The target is a metal-binding protein from Halobacteriales.

Target sequence: MSFGDRPLRDRPIPYCMRKQELVYLHGLLRQIREYYEREHGEPVQTPGYDTCDVSPTAIHRSKADQEEAVLTLLAELTESMEGRHQMSPDAD

Starting nanobody, numbered sequentially along the chain: EVQLVESGGGLVQPGRSLTLSCAASGFTVSKAVMGWYRQAPGKQRELVAAILVNFPFYADSVKGRFTISRDNAKNSIYLQMNSLRPEDTALYYCAAYDMTSRNMYWGQGTQVTVSS

This is the structural model for those sequences.
């Protein structure tokens, strides 16, 4: 198969976020965790994120470290919020 | 093609209300971290409100005055802004982190001006 057999627009858009966008999202997720804990009176369990030991402003950490921290925190927050909601996964 | 289209901005007097809308296409808002940011001239862009799963979050400066909501059927989010103040004057952006594509998207912004 040659490159010419596929339309150029079949390719997915790259997933690469800029570091500034990662910092915005990282800061947002930290604020959401803090606010959610305050509203529910108990800590949100984010052990994978805590192990990353990366803050949004850690200038010596790589973009990849920031991305791992962000994705880990997002996954653990989402799981905690969905668990408390006790939602069925049968929705579209 | 992903798009975020904001609307509802305008010029209003202090103490009045506005509702901002953000219509999304190319991804599902319920599968994203959706938010509103604002930027006043000469200032850094700041988070105003966000929604993850079904949990809304608000910056301290807007708590009690602004309400974020999501309508999954219309694939849209809204920002109800009550008791508007001159310091709320800014260009308001809809933003999304789509968890499926792992991409961040920004709208073009809608201007809100609060002046007597």
């Amino acid at each position: 198969m040659s490159f010419g057999d596929r339309p150029l627009r079949d390719r997915p858009i790259p997933y690469c976020m800029r570091k500034q966008e990662l910092v915005y999202l990282h800061g947002l997720l930290r604020q959401i965790r803090e606010y959610y804990e305050r509203e529910h009176g108990e800590p949100v369990q984010t052990p994978g994120y805590d192990t990353c030991d990366v803050s949004p402003t850690a200038i010596h950490r790589s973009k990849a470290d920031q991305e791992e921290a962000v994705l880990t925190l997002l996954a653990e927050l989402t799981e905690s919020m969905e668990g408390r909601h006790q939602m069925s996964p049968d929705a579209d | 093609e992903v798009q975020l289209v904001e609307s509802g901005g305008g010029l209003v007097q202090p103490g009045r209300s506005l509702t901002l809308s953000c219509a999304a296409s190319g991804f599902t808002v319920s599968k994203a971290v959706m938010g509103w940011y604002r930027q006043a001239p000469g200032k850094q862009r700041e988070l105003v409100a966000a929604i993850l799963v079904n949990f809304p979050f608000y910056a301290d400066s807007v708590k009690g005055r602004f309400t974020i909501s999501r309508d999954n059927a219309k694939n849209s989010i809204y920002l109800q802004m009550n008791s508007l103040r001159p310091e709320d004057t800014a260009l308001y952006y809809c933003a999304a982190y789509d968890m499926t594509s792992r991409n961040m998207y920004w709208g073009q912004g809608t201007q809100v001006t609060v002046s007597s």

All structures and binding effects described here are computed predictions, and none has been measured.

## Candidate 1: Asn103→Trp

The binder's Asn103, in CDR3, only grazes target Ile13, Pro14 and Cys16. With tryptophan here, the candidate scores below the starting nanobody, which remains the working design. The indole lies along the target stretch from Arg11 to Pro14, but the binder shifts its pose, so the new contact may come at the expense of the fit elsewhere.

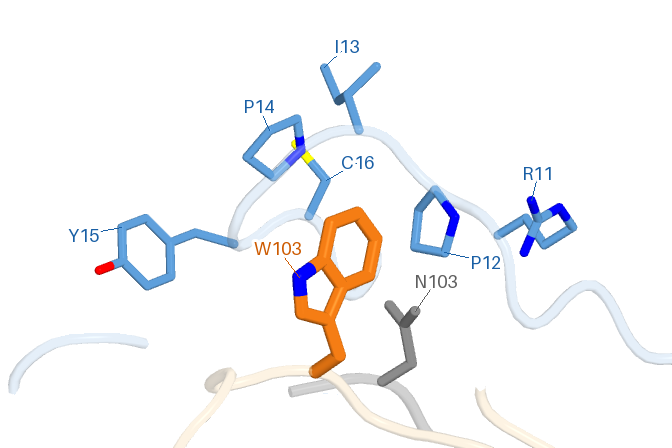
Asn103→Trp, with the old side chain in gray, the new one in orange and target residues Arg11 through Cys16 in blue. Throughout, dashed lines are the polar contacts of just the one model drawn; the text goes by what most predictions agree on, which may be fewer bonds.

## Candidate 2: Tyr97→Gln

Tyr97 in CDR3 rests against target Met17, Leu25, Leu71 and Leu74. Glutamine is predicted to destabilize the complex, and tyrosine stays. The variant cannot be placed reliably on the target, but a smaller, polar amide is probably a poor substitute for a ring on this hydrophobic patch.

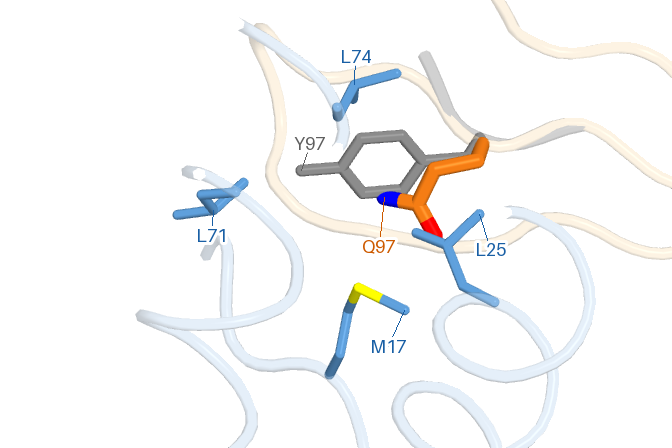
Tyr97→Gln, overlaid on the earlier design's pose, with target Met17, Leu25, Leu71 and Leu74.

## Candidate 3: Leu52→Phe, Tyr97→Phe and Arg102→Leu

Leu52 in CDR2 contacts target Leu74 and Met81. In CDR3, Tyr97 covers its hydrophobic patch and Arg102 leans on target Leu71. Predicted binding is weaker with the three substitutions, and none is kept. Phe52 additionally reaches target Ile32 and Leu77, and Leu102 holds on to Leu71, but Phe97 retains only Leu25. Lost packing at 97 may outweigh the gain at 52, although the effects cannot be separated.

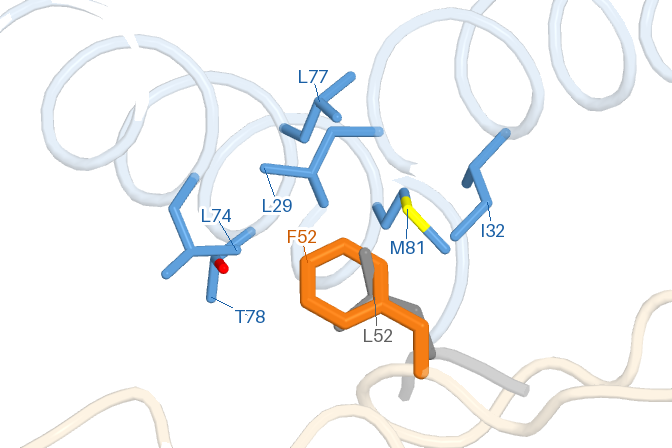
Leu52→Phe among target Ile32, Leu74, Leu77 and Met81.

## Candidate 4: Phe57→Tyr

Phe57 in CDR2 lies against Gln31, Ile32 and Tyr35 on a target helix. Adding a hydroxyl is predicted to be helpful, and Tyr57 enters the working design. The ring keeps its neighbors and gains a hydrogen bond to target Gln31. That bond plausibly explains the improvement, though it does not persist in later models.

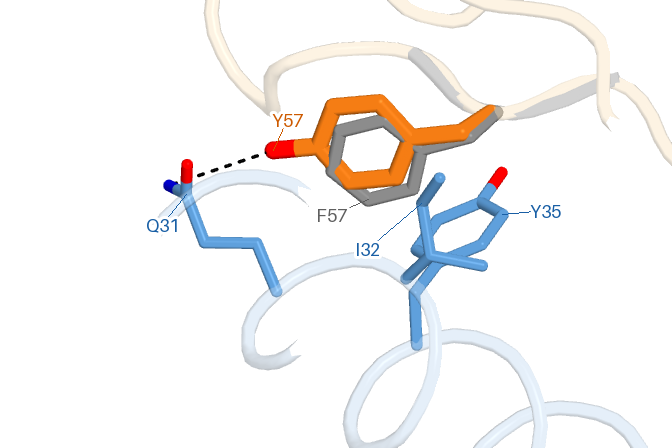
Phe57→Tyr beside target Gln31, Ile32 and Tyr35, with the old binder overlaid on the new pose.

## Candidate 5: Tyr57→Arg

Arginine now replaces the binder ring that contacts target Gln31, Ile32 and Tyr35. The candidate scores far below the working design and is dropped. No reliable binding geometry emerges. A flexible, charged chain probably cannot supply the flat surface that phenylalanine and tyrosine both offer this helix.

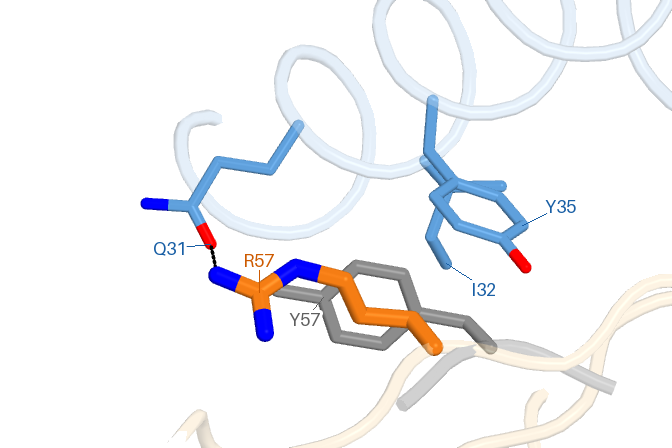
Tyr57→Arg with target Gln31, Ile32 and Tyr35.

## Candidate 6: Tyr58→Ile

The next CDR2 residue, Tyr58, makes only glancing contact with target Tyr35. Isoleucine is predicted to stabilize the complex and is carried forward. Its own contact with Tyr35 is just as slight, but the binder's framework Tyr37 now meets target Leu28. The benefit may therefore be indirect, through a small change in how the nanobody sits.

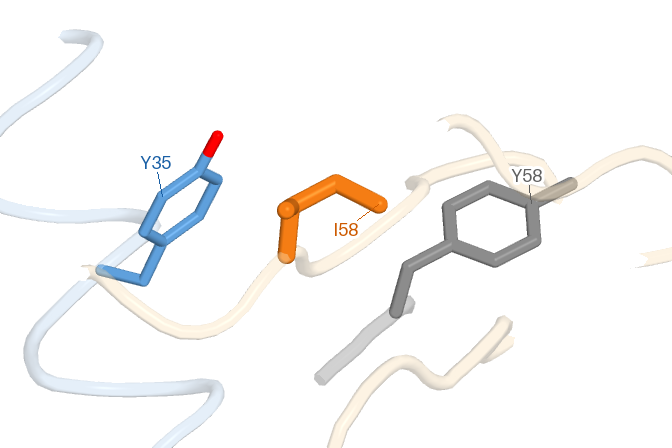
Tyr58→Ile next to target Tyr35.

## Candidate 7: Pro56→Lys, Met99→Asn and Asn103→Met

Pro56 in CDR2 brushes target Tyr35. In CDR3, Met99 rests on target Leu74, and Asn103 skims the target loop at Tyr15, Cys16 and Met17. The combination scores level with the working design and is not adopted. Lys56 stays peripheral, Asn99 still reaches Leu74, and Met103 settles against Tyr15 and Cys16. Either each change matters little or their effects cancel.

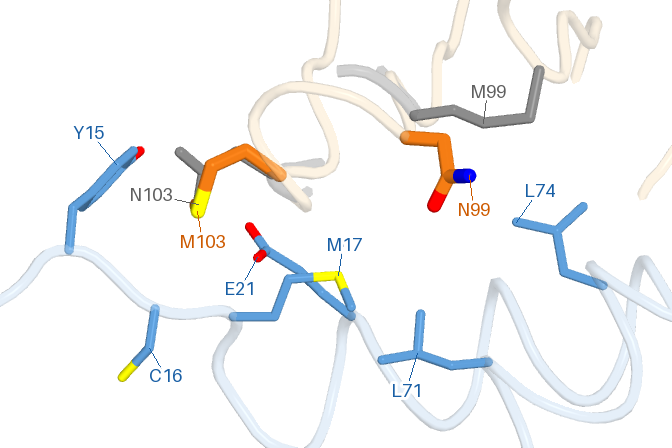
Asn103→Met and Met99→Asn with target Tyr15, Cys16, Met17 and Leu74.

## Candidate 8: Ile51→Arg

Ile51 in CDR2 has no consistent contact with the target. Arginine here is predicted to be harmful, so the working design is unchanged. The new side chain finds no steady partner either, and the contacts do not explain the loss.

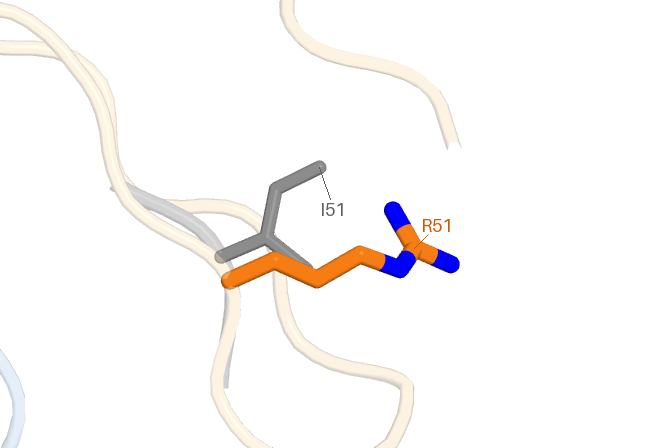
Ile51→Arg, with no target residue near enough to be drawn.

## Candidate 9: Leu52→Ile, Phe55→Ile and Tyr57→Asp

These CDR2 residues cover a broad surface. Leu52 now touches target Ile32, Leu74, Leu77 and Met81; Phe55 touches Ile32, Tyr35, Tyr36, His40 and Met81; and Tyr57 touches Gln31, Ile32 and Tyr35. Predicted binding becomes far weaker, and the set is discarded. The binder has no dependable placement. Removing two rings and bringing a carboxylate to a largely nonpolar surface is a likely cause, but no single substitution can be blamed.

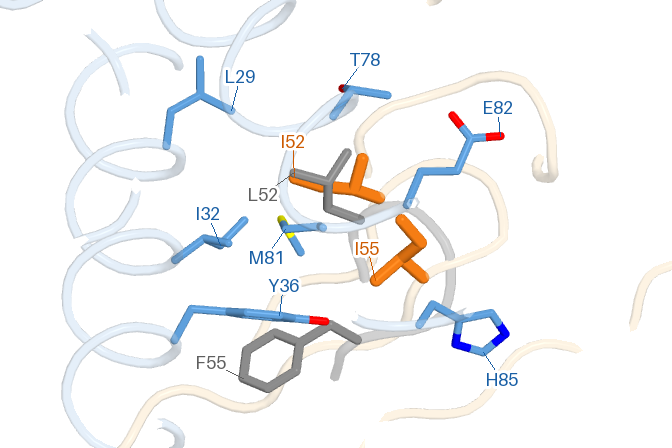
Phe55→Ile and Leu52→Ile with target Leu29, Ile32, Tyr36 and Met81.

## Candidate 10: Asn103→Tyr

Tyrosine replaces the binder's Asn103 at the fringe of target Tyr15, Cys16 and Met17. Predicted binding is essentially unchanged, and asparagine stays. The ring finds target Pro12, an outlying contact that seems to add little.

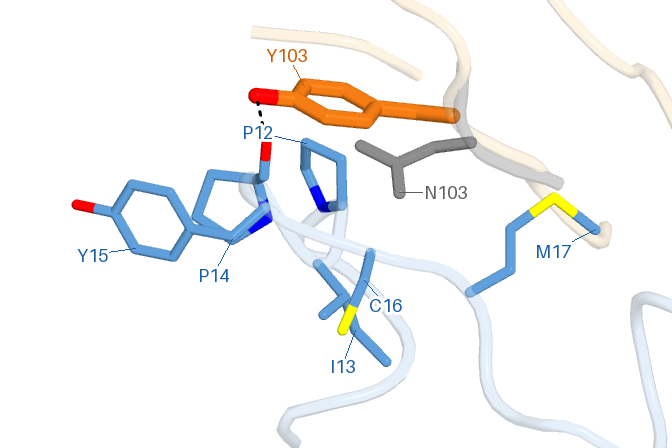
Asn103→Tyr along target residues Pro12 through Met17.

## Candidate 11: Phe55→Leu, Tyr97→Val and Asn103→Ile

The binder's Phe55 sits among target Ile32, Tyr35, Tyr36, His40 and Met81, while Tyr97 covers Met17, Leu25 and Leu74, and Asn103 lightly meets the target loop. Together the substitutions are predicted to destabilize the complex severely, and none is retained. The modelled arrangement is too uncertain to give new contacts. As in candidate 9, two aromatic residues shrink at once, which suggests that smaller side chains cannot fill these sites even when they are hydrophobic.

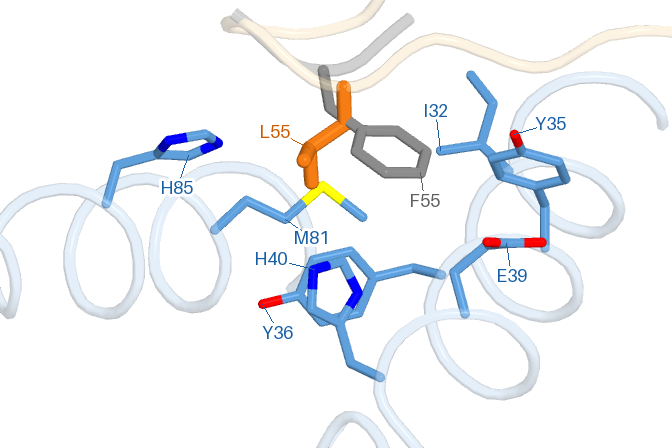
Phe55→Leu among target Ile32, Tyr35, Tyr36, His40 and Met81.

## Candidate 12: Asn103→Leu

Here leucine takes over from the binder's Asn103, with its faint contacts to target Tyr15, Cys16 and Met17. The candidate scores below the working design and is set aside. Leu103 makes no lasting contact with the target, so hydrophobicity alone does not appear to be enough at this position.

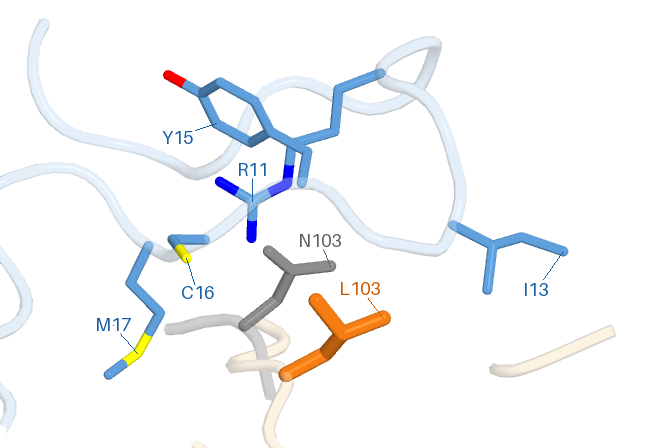
Asn103→Leu with target Arg11, Ile13, Tyr15, Cys16 and Met17.

## Candidate 13: Asn103→Met

The same binder asparagine, at the edge of the same target loop, becomes methionine with no accompanying change. The substitution is predicted to be harmless but brings no gain, and it is not adopted. Met103 rests against target Cys16. Its unbranched chain may adapt to the loop more readily than leucine does.

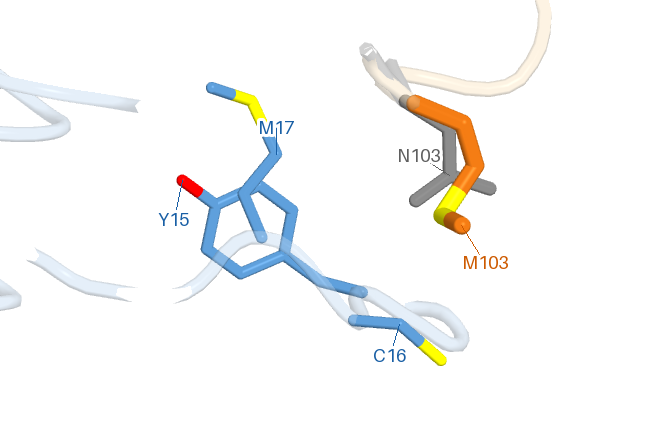
Asn103→Met beside target Tyr15, Cys16 and Met17.

## Candidate 14: Met99→Asn

Met99 in CDR3 lies against target Leu74. With asparagine, the candidate scores about the same as the working design, which keeps methionine. Asn99 only grazes Leu74, and the binder's Leu52 loses its contact with that residue too. This tolerance suggests that position 99 contributes little.

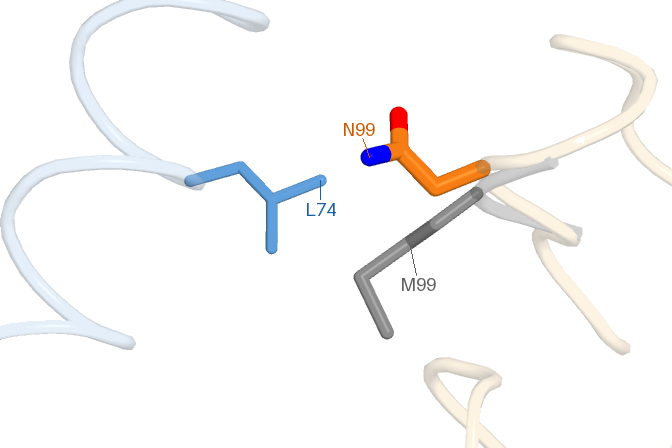
Met99→Asn next to target Leu74.

## Candidate 15: Ile51→Arg, Val53→Arg and Asn103→Met

In CDR2, Ile51 has no steady partner and Val53 contacts Thr78 and Glu82 on a target helix. In CDR3, Asn103 skims the target loop. Predicted binding is stronger, and all three substitutions join the working design.

Arg53 preserves valine's contacts and adds a salt bridge to target Glu82. Arg51 just reaches target Ile32, and Met103 lies against Pro14 and Tyr15. Elsewhere, binder Val33, Tyr37 and Ala50 pick up target Leu25, Tyr24 and Ile32, respectively, while Leu52 loses Met81. Since Arg51 alone is predicted to be harmful and Met103 alone neutral, the salt bridge is an attractive explanation. However, Arg53 is never tested alone, and the gain may depend on the combination.

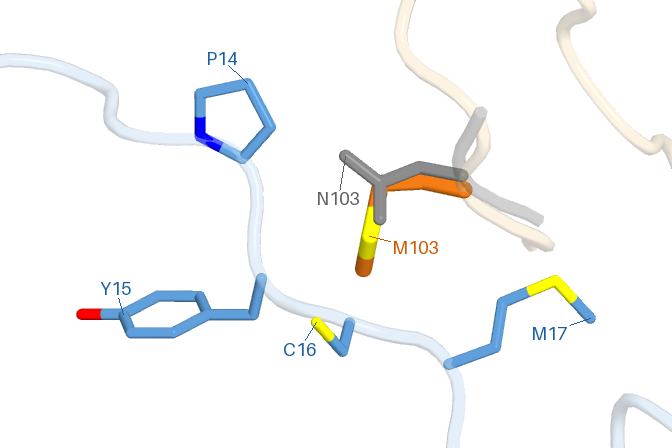
Asn103→Met with target Pro14, Tyr15, Cys16 and Met17.

## Candidate 16: Tyr57→Phe, Met99→Arg and Met104→Phe

The binder's Tyr57 contacts target Gln31, Ile32 and Tyr35. In CDR3, Met99 meets target Leu74, and Met104 meets Met17 and Glu21. This set is predicted to be harmful and is not kept.

Each new side chain retains its predecessor's partners, and Phe104 adds target Leu25. Binder Val33, Leu52 and Tyr97 also gain contacts, whereas Phe55 loses target Glu82 and Ile58 loses Tyr35. Removing the hydroxyl at 57 reverses an earlier improvement, and a charge beside Leu74 may be costly, but the cause is not isolated.

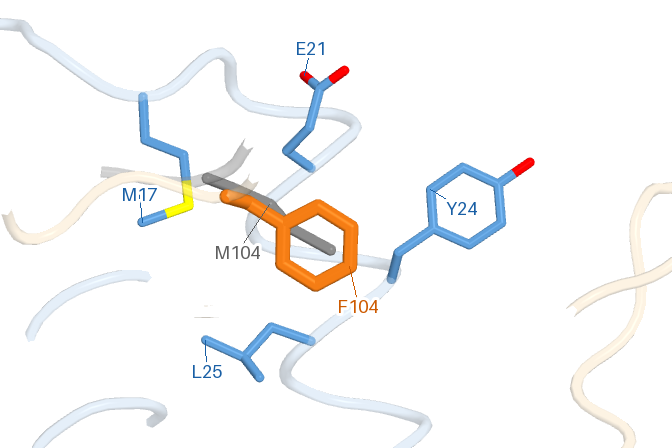
Met104→Phe with target Met17, Glu21, Tyr24 and Leu25.

## Candidate 17: Pro56→Lys

Pro56 in CDR2 has only a marginal contact with target Tyr35. Lysine leaves predicted binding about where it was, and proline stays. Lys56 brushes target Tyr35 and Asp90, while the neighboring Phe55 trades target Glu82 for Ile32. Position 56 seems too peripheral for this change to matter.

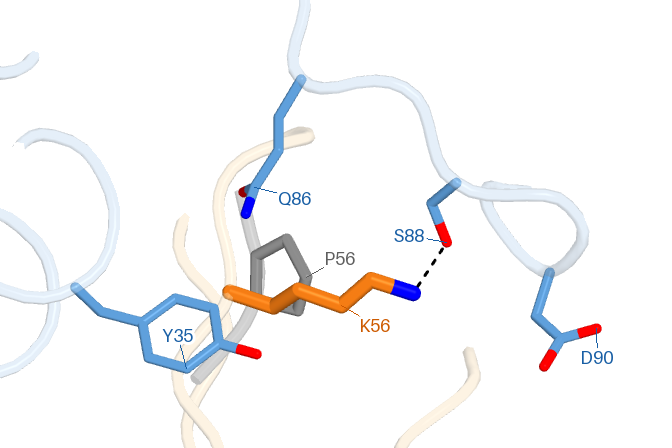
Pro56→Lys with target Tyr35, Gln86, Ser88 and Asp90.

## Candidate 18: Leu52→Thr

In the working design, Leu52 of CDR2 nestles against target Leu74 and Leu77. Threonine is predicted to destabilize the complex greatly, so leucine is retained. The variant has no well-defined position on the target. A short, polar side chain would probably leave a gap and put a hydroxyl among leucines that offer it no side-chain hydrogen bond.

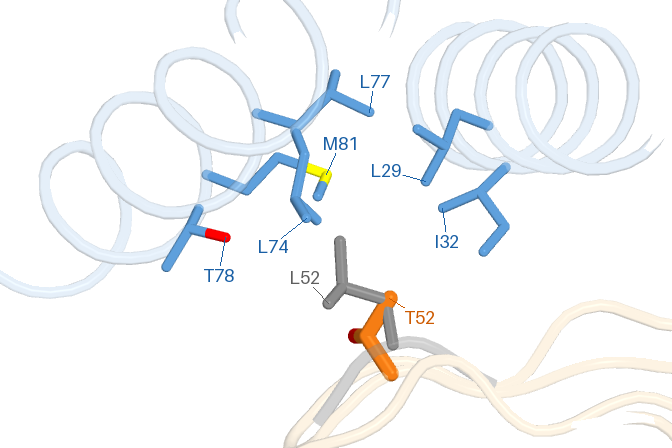
Leu52→Thr, overlaid on the earlier design's pose, with target Ile32, Leu74, Leu77 and Met81.

## Candidate 19: Met99→Asn

The binder's Met99 still contacts target Leu74, and asparagine now replaces it in the design carrying Arg51, Arg53 and Met103. The change is again predicted to be harmless, without enough benefit to be kept. Asn99 maintains the contact with Leu74, further suggesting that methionine is dispensable here.

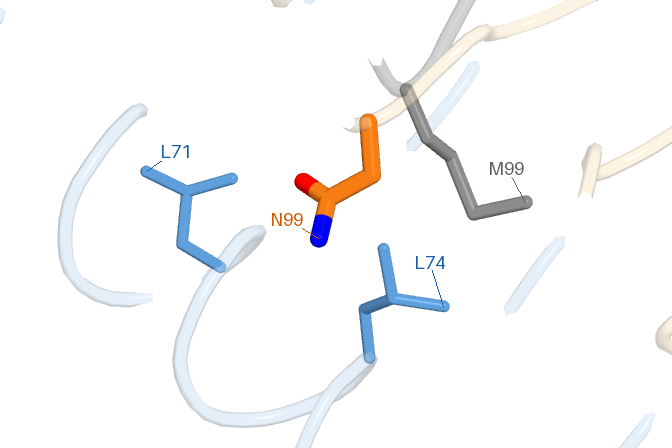
Met99→Asn with target Leu71 and Leu74.

## The resulting design

The best design overall is candidate 15, which scores far above the starting nanobody and has a confidently predicted interface. It carries Ile51→Arg, Val53→Arg, Phe57→Tyr, Tyr58→Ile and Asn103→Met.

Final sequence: EVQLVESGGGLVQPGRSLTLSCAASGFTVSKAVMGWYRQAPGKQRELVAARLRNFPYIADSVKGRFTISRDNAKNSIYLQMNSLRPEDTALYYCAAYDMTSRMMYWGQGTQVTVSS

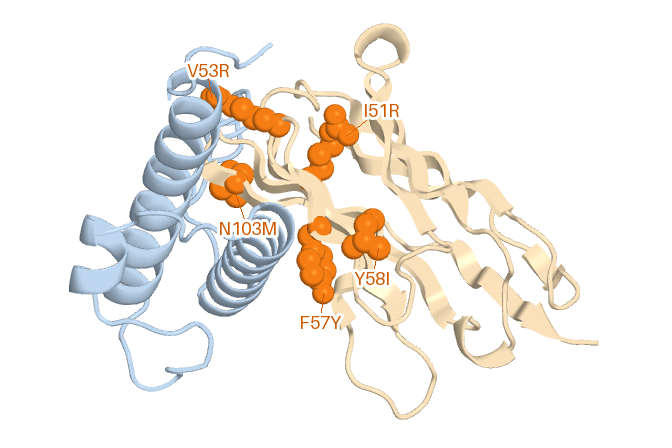
The whole final complex, with the target in pale blue, the binder in pale orange and the side chains that differ from the start as orange spheres.

## What this target wants from a binder

The predictions favor a binder that covers the target's hydrophobic helical surface with closely fitting nonpolar and aromatic side chains. The clearest cases are leucine at binder position 52, against target Leu74 and Leu77; a ring at 57, preferably tyrosine, against Gln31, Ile32 and Tyr35; and tyrosine at 97, against Met17, Leu25 and Leu74. Phe55, beside target Tyr36 and Met81, probably belongs with them, although it is only changed in combinations. Framework Tyr37, Leu47 and Trp106 extend the modelled interface over target Tyr24 and Leu28, but their preferences are untested.

Around this core, the predictions favor isoleucine over tyrosine at binder position 58. They also favor arginine at 53, facing target Glu82, at least in company with Arg51 and Met103. There is some freedom at the rim, where 56 accepts lysine, 99 accepts asparagine, and 103 accepts methionine or tyrosine.

The predictions argue against small polar side chains at 52 or 97, charge at 57, and shrinking several interface rings together. They also disfavor tryptophan or leucine at 103 and arginine at 51 on its own. Extra contacts from a bulkier residue do not by themselves mean stronger predicted binding, and every improvement here keeps the leucine and aromatic core in place.